# Mutating a nanobody against universal stress protein UspA

The site on UspA from Desulfovibrionaceae posed a problem of mixed chemistry. Its helices and strands placed greasy side chains beside charged ones and backbone polar groups, so a binder had to cover nonpolar surface without stranding hydrogen-bonding partners.

Target sequence: MEITKILLPVDGSEYSLNAAAEALDLAKKFDAKIIVLYCSETFQNLKQFKDFSVESLEYANHVLTPVRELLEKHQAKFTEHVVDSSPSIEIPRMAEKENVDMIIMAPRGTNPLASILLGSVTTRVLKQAPCNVLVVHKKH

Starting nanobody (VHH): QVQLVETGGGLVQPGGSLRLSCTASGFTFSNYVMTWYRQAPGKQRELVAVIDSTYGSTNYTDSVRGRFTISRDNTKNMVYLQMNSLKPEDTAVYYCNVLGYSSWGQGTQVTVSS

Backbone model:
Amino acid sequence: MEITKILLPVDGSEYSLNAAAEALDLAKKFDAKIIVLYCSETFQNLKQFKDFSVESLEYANHVLTPVRELLEKHQAKFTEHVVDSSPSIEIPRMAEKENVDMIIMAPRGTNPLASILLGSVTTRVLKQAPCNVLVVHKKH
Amino acid sequence: QVQLVETGGGLVQPGGSLRLSCTASGFTFSNYVMTWYRQAPGKQRELVAVIDSTYGSTNYTDSVRGRFTISRDNTKNMVYLQMNSLKPEDTAVYYCNVLGYSSWGQGTQVTVSS
């Protein structure tokens, strides 16, 4: 299996940083590039904002900063992306457009009412992804 | 070590155009989301435009949408702001920055006066 591009969606949950660490480990082993994606619609839905805003960008920065620091510390190859779209739509779309070899993502997002094993975004990505998806479970 | 140098400001009449440039150094420019902000006299710095690292995805504050265009050239480490149909309320010092970076350049003055 050749892995040259990894898509890493992030959303500010504790699970996103776990997924970032796994993406880093794999990227180092394969000398792969990590595409870090934050979908601003996630913040808007969480906070019930309807429009792109300074608060949306500040929250995007809050989400991106710990991932950015981890990747920079280990000299990983990466790019950062903020897209004003639904993660359920954008993650499969970007994976196809960029010819991504693997999506590495969390099992759940930031939804405090998520009582299910997999979040709705993760479930939809698993159904629509054009490539392998690694769902990163928290180690026990 | 991050350095951001804004140029291209000036004095223009209402309805005029200017193109701002931002030269970036000290970091891997193509990795990051870039922004333009502006600060008018007596006001807080406000977001103007944002551009994605590699896809060219852009967004704008409502007051400039349709009049301003952000673009970037990752081979030259440059961000641009094309400002058309300028209005007196666009008068401000304009700053570029990496999304979330807290240090600012000197900016470039844009003055729109009748």
């Amino acid at each position: 299996m050749e892995i040259t591009k990894i898509l890493l969606p992030v959303d500010g949950s504790e699970y996103s940083l776990n997924a970032a660490a796994e993406a880093l480990d794999l990227a180092k082993k394969f000398d792969a590039k990590i595409i870090v994606l934050y979908c601003s619609e996630t913040f808007q839905n969480l906070k019930q904002f309807k429009d792109f805003s300074v608060e949306s960008l500040e929250y995007a920065n809050h989400v991106l900063t710990p991932v950015r620091e981890l990747l920079e510390k280990h000299q990983a190859k990466f790019t950062e992306h903020v897209v004003d779209s639904s993660p359920s739509i954008e993650i499969p779309r970007m994976a196809e457009k960029e010819n991504v070899d693997m999506i590495i993502m969390a099992p759940r997002g930031t939804n405090p009412l998520a009582s299910i094993l997999l979040g709705s975004v993760t479930t939809r990505v698993l159904k629509q992804a054009p490539c392998n998806v690694l769902v990163v479970h928290k180690k026990h | 070590q991050v350095q951001l140098v804004e140029t291209g400001g000036g004095l223009v009449q209402p309805g005029g155009s200017l193109r701002l440039s931002c030269t970036a150094s000290g970091f891997t420019f193509s990795n990051y989301v870039m922004t333009w902000y502006r600060q008018a006299p007596g006001k807080q710095r406000e977001l103007v435009a944002v551009i994605d690292s590699t896809y060219g995805s852009t967004n704008y504050t409502d007051s400039v949408r349709g009049r301003f265009t952000i673009s970037r050239d990752n081979t030259k480490n440059m961000v641009y702001l094309q400002m058309n149909s300028l209005k007196p309320e666009d008068t401000a010092v304009y700053y570029c920055n990496v999304l979330g970076y807290s240090s600012w350049g000197q900016g470039t003055q844009v003055t729109v006066s009748s």

Numbering is sequential along each chain and follows no antibody scheme. All structures and outcomes here were predicted by a model and remain untested by experiment. Each variant carried one mutation in the binder and was compared with the incumbent, the best design up to that point.

## D52E

The binder's D52, in CDR2, lay against target H81 and hydrogen-bonded to it and to the backbone of V82. After D52E, the predicted affinity was lower, and the starting design stayed. The model could not place the variant reliably. Glutamate keeps the charge but adds a methylene, which may have carried the carboxylate past its partners.

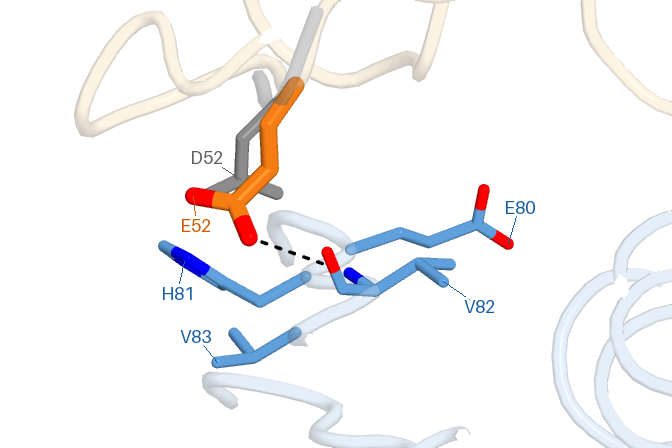
D52E near target E80, H81, V82 and V83, with the old side chain gray, the new one orange and target residues blue. Here and below, any dashes link polar atoms that lie close in one sampled model; the text goes by what most predictions agree on, which may be fewer bonds.

## V33Y

In CDR1, V33 rested on the target's strand residues E80, H81 and V82. With tyrosine there, the binder was predicted to bind more loosely, and the mutation was dropped. No dependable complex emerged, possibly because a ring was too bulky so close to the strand.

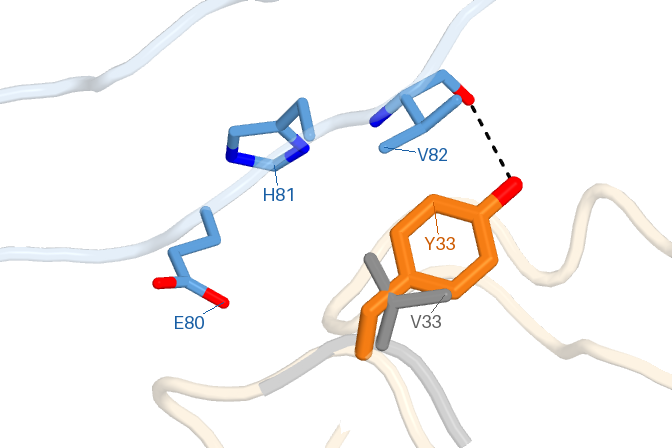
V33Y beside target E80, H81 and V82.

## N59Y

N59, in CDR2, touched only target F52. All told, the N59Y variant was predicted to bind more strongly and became the incumbent.

The tyrosine kept F52, reached target V83 and D84, and hydrogen-bonded to the D84 backbone. Elsewhere, binder Y55 met target K97, while binder L99 lost a backbone hydrogen bond to target R68. A longer side chain with a flat face and a polar tip probably suited this partly nonpolar patch.

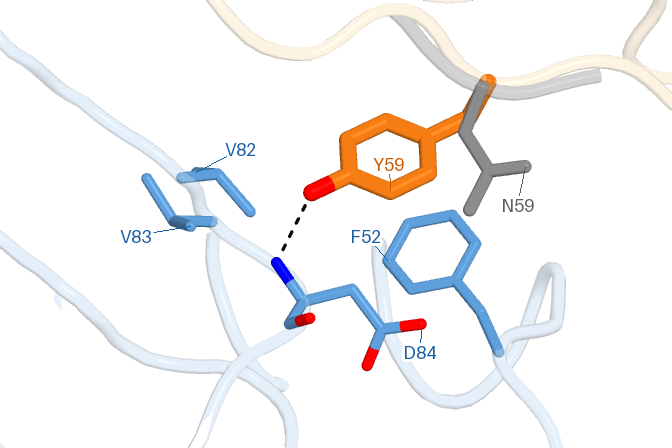
N59Y with target F52, V82, V83 and D84.

## Y101R

Y101, in CDR3, had no lasting contact with the target. After Y101R, the computed affinity was higher, and the mutation was carried forward.

The arginine formed a salt bridge with target E72, so an idle position had found a complementary charge, a plausible source of the gain. The backbone of binder G100 also bonded to target N61 and binder V50 packed against target F52, while binder T54 eased off target H81.

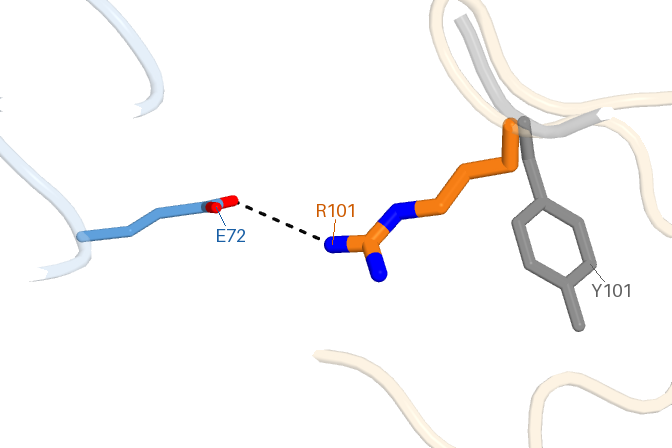
Y101R and target E72.

## S53G

The binder's S53, in CDR2, hydrogen-bonded to target H81 and the backbone of E80. As for glycine here, it was predicted to bind far more loosely and was discarded. The model found no convincing binding mode. Glycine removes the hydroxyl and frees the backbone, and either change could have unsettled the loop's hold on the strand.

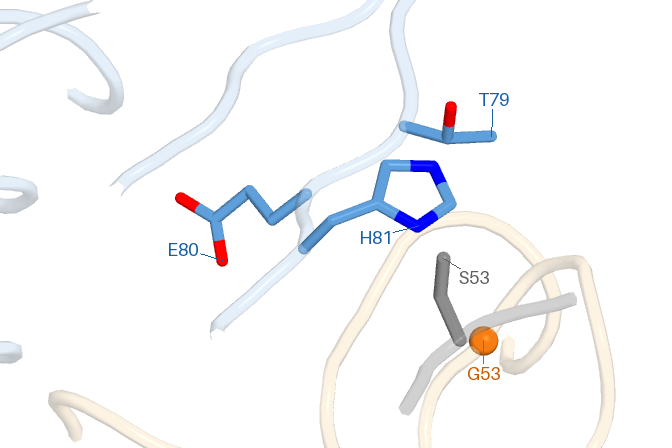
S53G near target T79, E80 and H81.

## L99Y

L99, in CDR3, leaned on the target's helix residues L57 and N61. Overall, the L99Y variant was expected to bind more strongly, and it took over as incumbent.

The binder shifted, and the tyrosine sat among target Y38, A60, L64 and V82, hydrogen-bonding to S40 and, through its backbone, to R68. Binder Y37 and W104 now covered target L57, and V33 gained contact with H81. Binder L47 and V50 left target L57 and F52 respectively, and N31 lost its hydrogen bond to the F78 backbone. Tyrosine seemed to fit a nonpolar recess between helix and strands that also offered its hydroxyl a partner.

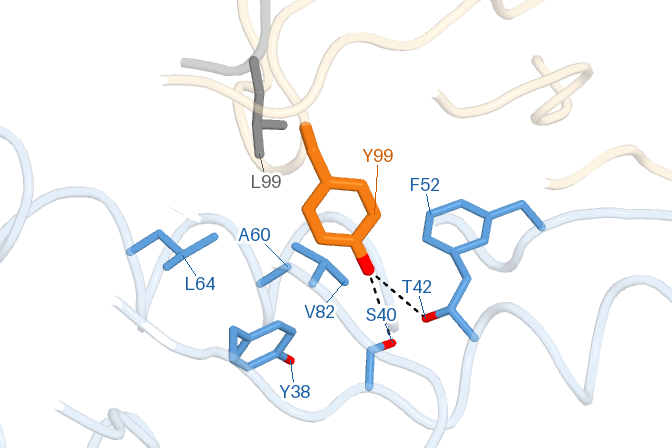
L99Y among target Y38, S40, T42, F52, A60, L64 and V82.

## T54L

By now T54, in CDR2, only grazed target T79 and H81. After T54L, the predicted affinity was far lower, so threonine stayed. The variant had no trustworthy placement. Such faint contacts do not explain the size of the loss, though leucine might have crowded the strand or altered the loop.

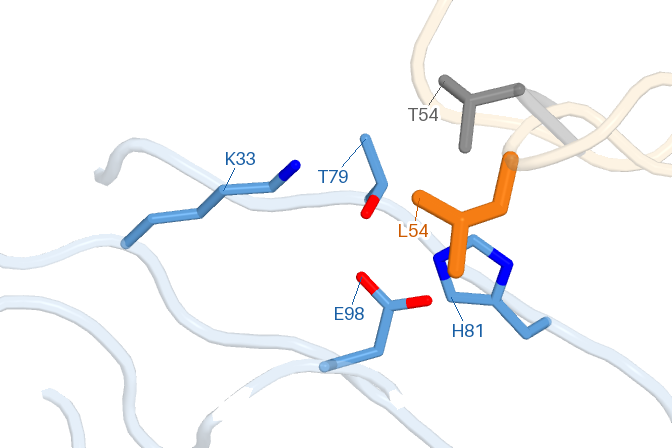
T54L laid onto the earlier design's pose, with target K33, T79, H81 and E98.

## S53G with Y99 present

In the shifted complex, binder S53 still bonded to target H81 and the E80 backbone. With glycine substituted, binding was again modelled as far looser, and the incumbent held. The complex was once more uncertain, suggesting that the new CDR3 contacts could not make up for the serine.

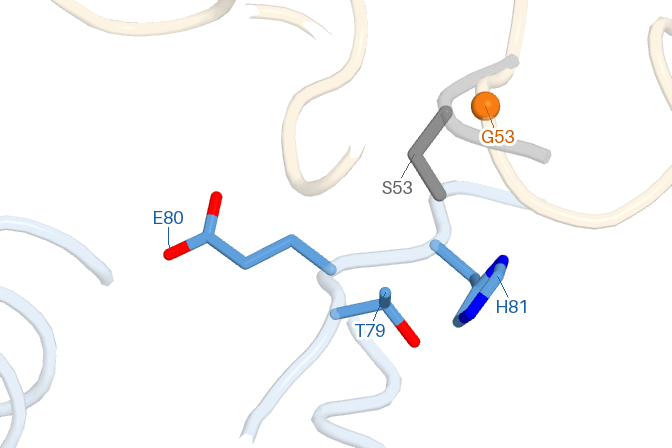
S53G laid onto the earlier design's pose, with target T79, E80 and H81.

## Y32W

Y32, in CDR1, packed against target R68, F78 and E80 and hydrogen-bonded to E72. On balance, the Y32W variant was predicted to bind far more weakly and was set aside. It yielded no reliable structure for the complex. Tryptophan is aromatic too, but it is wider and lacks the hydroxyl, so it may have spoiled both the fit and the bond to E72.

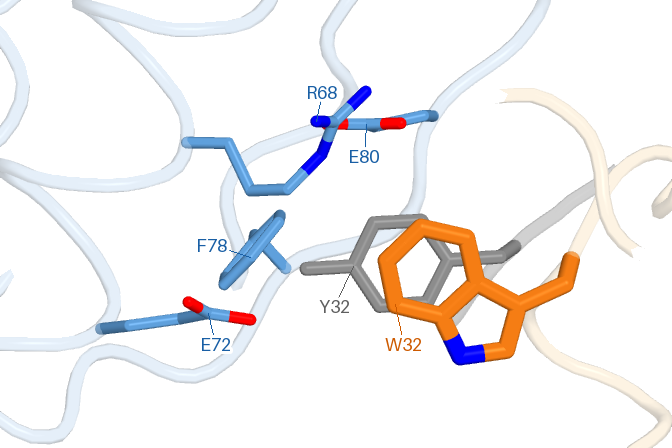
Y32W with target R68, E72, F78 and E80.

## S53P

Proline was next tried at binder S53, the hydrogen-bonding partner of target H81 and the E80 backbone. After S53P, the expected affinity was far lower, and serine was retained. The model could not settle on a binding mode. Proline stiffens the backbone where glycine loosens it, so their shared lack of a hydroxyl looked the simpler explanation.

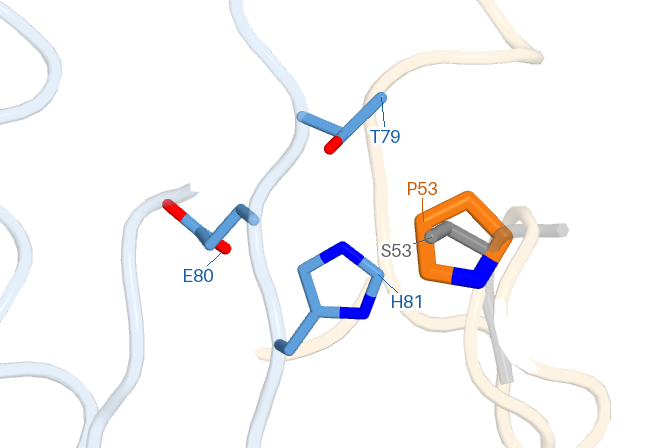
S53P beside target T79, E80 and H81.

## S53N

Asparagine put an amide in place of the same serine, with its bonds to target E80 and H81. This binder was predicted to hold the target far more loosely and was not kept. Its placement was also unreliable. Polarity alone was apparently not enough, and all the replacements together pointed to a need for a short hydroxyl close to the strand.

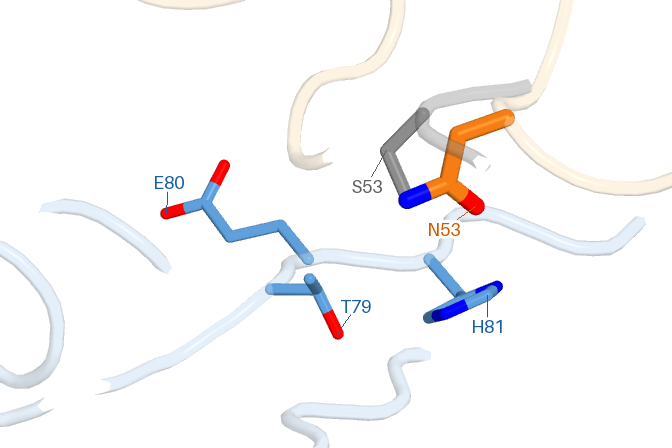
S53N next to target T79, E80 and H81.

## Y99Q

Binder Y99 packed among target Y38, A60, L64 and V82 and bonded to S40 and R68. All told, the Y99Q variant was computed to bind far more weakly, leaving the incumbent in place. No credible complex was obtained. Glutamine can form hydrogen bonds, but its flexible, polar side chain was probably a poor substitute for a ring in that recess.

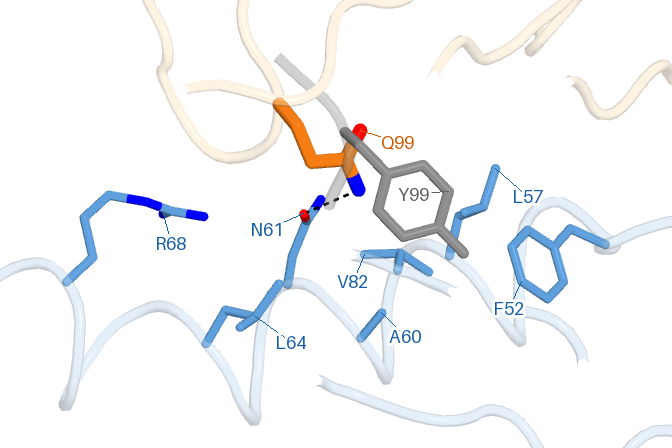
Y99Q with target F52, L57, A60, N61, L64, R68 and V82.

## Y99I

Isoleucine offered a purely nonpolar replacement for Y99, which filled the same recess and reached target S40. After Y99I, the predicted affinity was far lower, and tyrosine stayed.

The binder moved, and I99 touched only target L57 and N61. Binder Y37 and W104 came off L57, and V33 came off H81. New contacts of binder L47 with target V54 and L57, and of Y59 with F52, did not compensate. Isoleucine probably lacked the reach to occupy the recess, and it had no hydroxyl for S40.

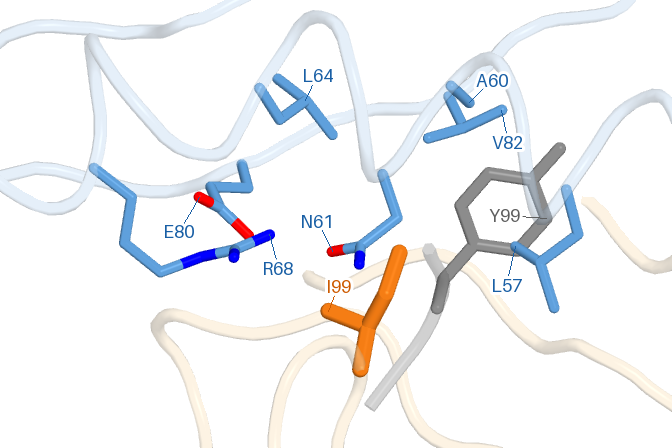
Y99I with target L57, A60, N61, L64, R68, E80 and V82.

## S102V

S102, in CDR3, hydrogen-bonded to target N61. With valine there, the binder was predicted to bind more tightly, and it became the incumbent.

V102 gave up the hydrogen bond and packed against target L57 and N61. An exposed hydrogen bond competes with water and often contributes little, so covering more of the helix was plausibly the better trade.

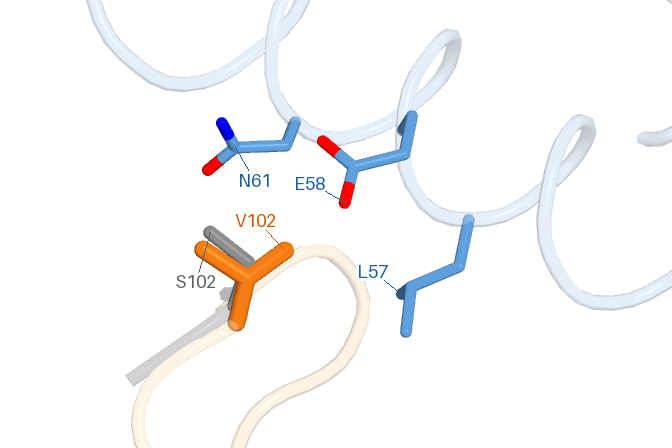
S102V near target L57, E58 and N61.

## V102T

The new V102 lay against target L57 and N61. Overall, the V102T variant was predicted to bind about as well as the incumbent, and valine was kept. Threonine made the same contacts. Both residues branch at the beta carbon, so shape seemed to matter more here than strict hydrophobicity.

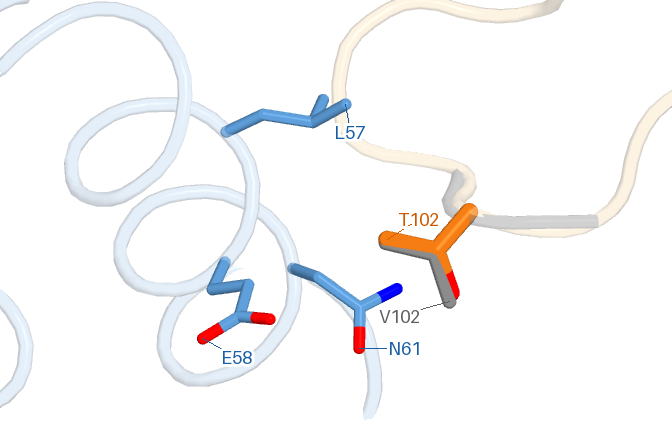
V102T near target L57, E58 and N61.

## V33G

Binder V33 now rested on target H81 and V82. After V33G, the modelled affinity was lower, and the mutation was dropped.

Glycine merely brushed target E80, and the binder shifted. Its framework residues Y37 and L47 gained contacts around target F52 to V54, but binder S53 lost its bond to H81, and Y99 lost target Y38 and A60. With tyrosine also disfavored, valine's modest bulk appeared to set the spacing from the strand.

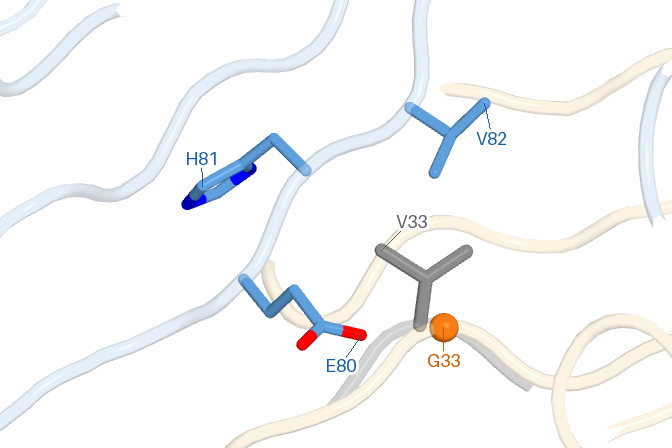
V33G beside target E80, H81 and V82.

## Y99L

This mutation restored the original leucine in place of Y99, which still occupied the recess and bonded to target S40 and R68. The reverted binder was predicted to bind far more loosely and was rejected.

Like isoleucine, leucine reached only target L57 and N61, and the binder shifted. Its L47 and V50 regained target contacts, but V33 and Y55 left H81, and V102 left L57. These neighboring contacts seemed to depend on the orientation that tyrosine supported.

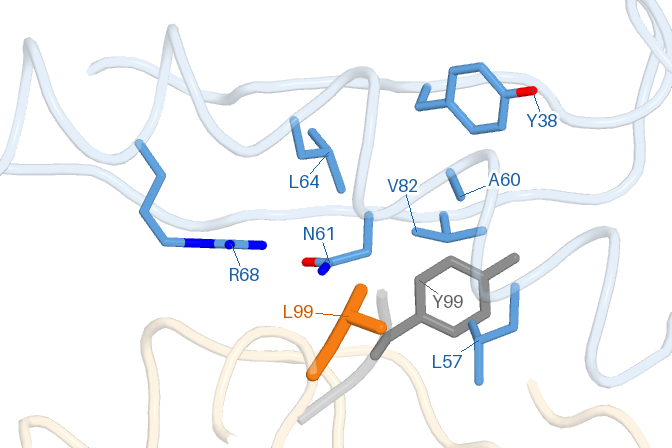
Y99L with target Y38, L57, A60, N61, L64, R68 and V82.

## S30D

S30, in CDR1, made only glancing contact with target T79. In the end, the S30D variant was predicted to bind more weakly, and the incumbent stood.

Aspartate touched T79 just as lightly, but binder S53 lost its hydrogen bond to target H81. The contacts at position 30 do not explain this, although the added negative charge may have been unwelcome near target E80.

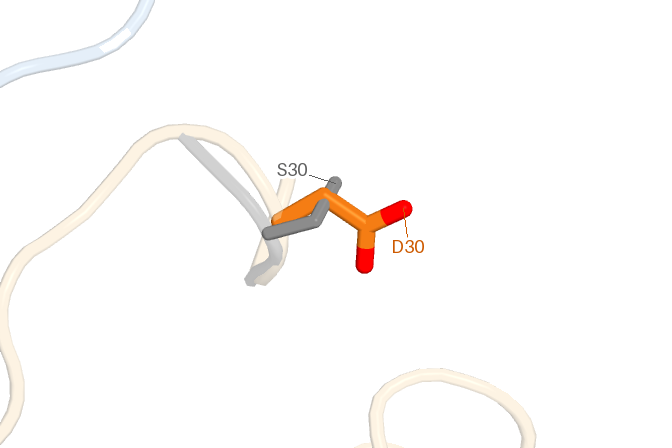
Close-up of S30D, with no target residue near enough to be drawn.

## N59Y+Y101R+L99Y+S102V

The best design overall combined these mutations. It had a confidently modelled interface and was predicted to bind far more strongly than the starting nanobody.

Final sequence: QVQLVETGGGLVQPGGSLRLSCTASGFTFSNYVMTWYRQAPGKQRELVAVIDSTYGSTYYTDSVRGRFTISRDNTKNMVYLQMNSLKPEDTAVYYCNVYGRVSWGQGTQVTVSS

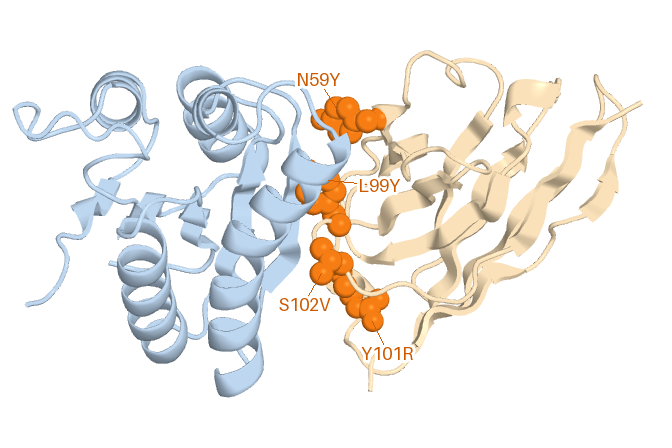
The whole final complex, with the target pale blue, the binder pale orange and side chains that differ from the start as orange spheres.

## What the predictions favored on this target

The predictions favored a tyrosine at binder position 99, with its ring among target Y38, A60, L64 and V82 and its hydroxyl within reach of S40. Nearby, a small branched residue at 102, valine or threonine, suited target L57 and N61, and framework Y37 and W104 also covered L57.

Along the target's F78 to V82 strand, they favored a close fit: a short hydroxyl at binder 53, aspartate at 52, valine at 33, and tyrosine at 32 reaching across to target E72. Binder N31 paired backbone to backbone with target E80, and Y55 contacted H81, M94 and E98, though neither position was varied. Y59 and R101 each improved predicted binding when introduced, but neither was among the final interface's main contacts, so their lasting roles were less certain.

The changes to avoid, by these predictions, were aliphatic residues or glutamine at binder 99, any tested replacement of S53, larger side chains at 32, 33, 52 or 54, glycine at 33 and aspartate at 30.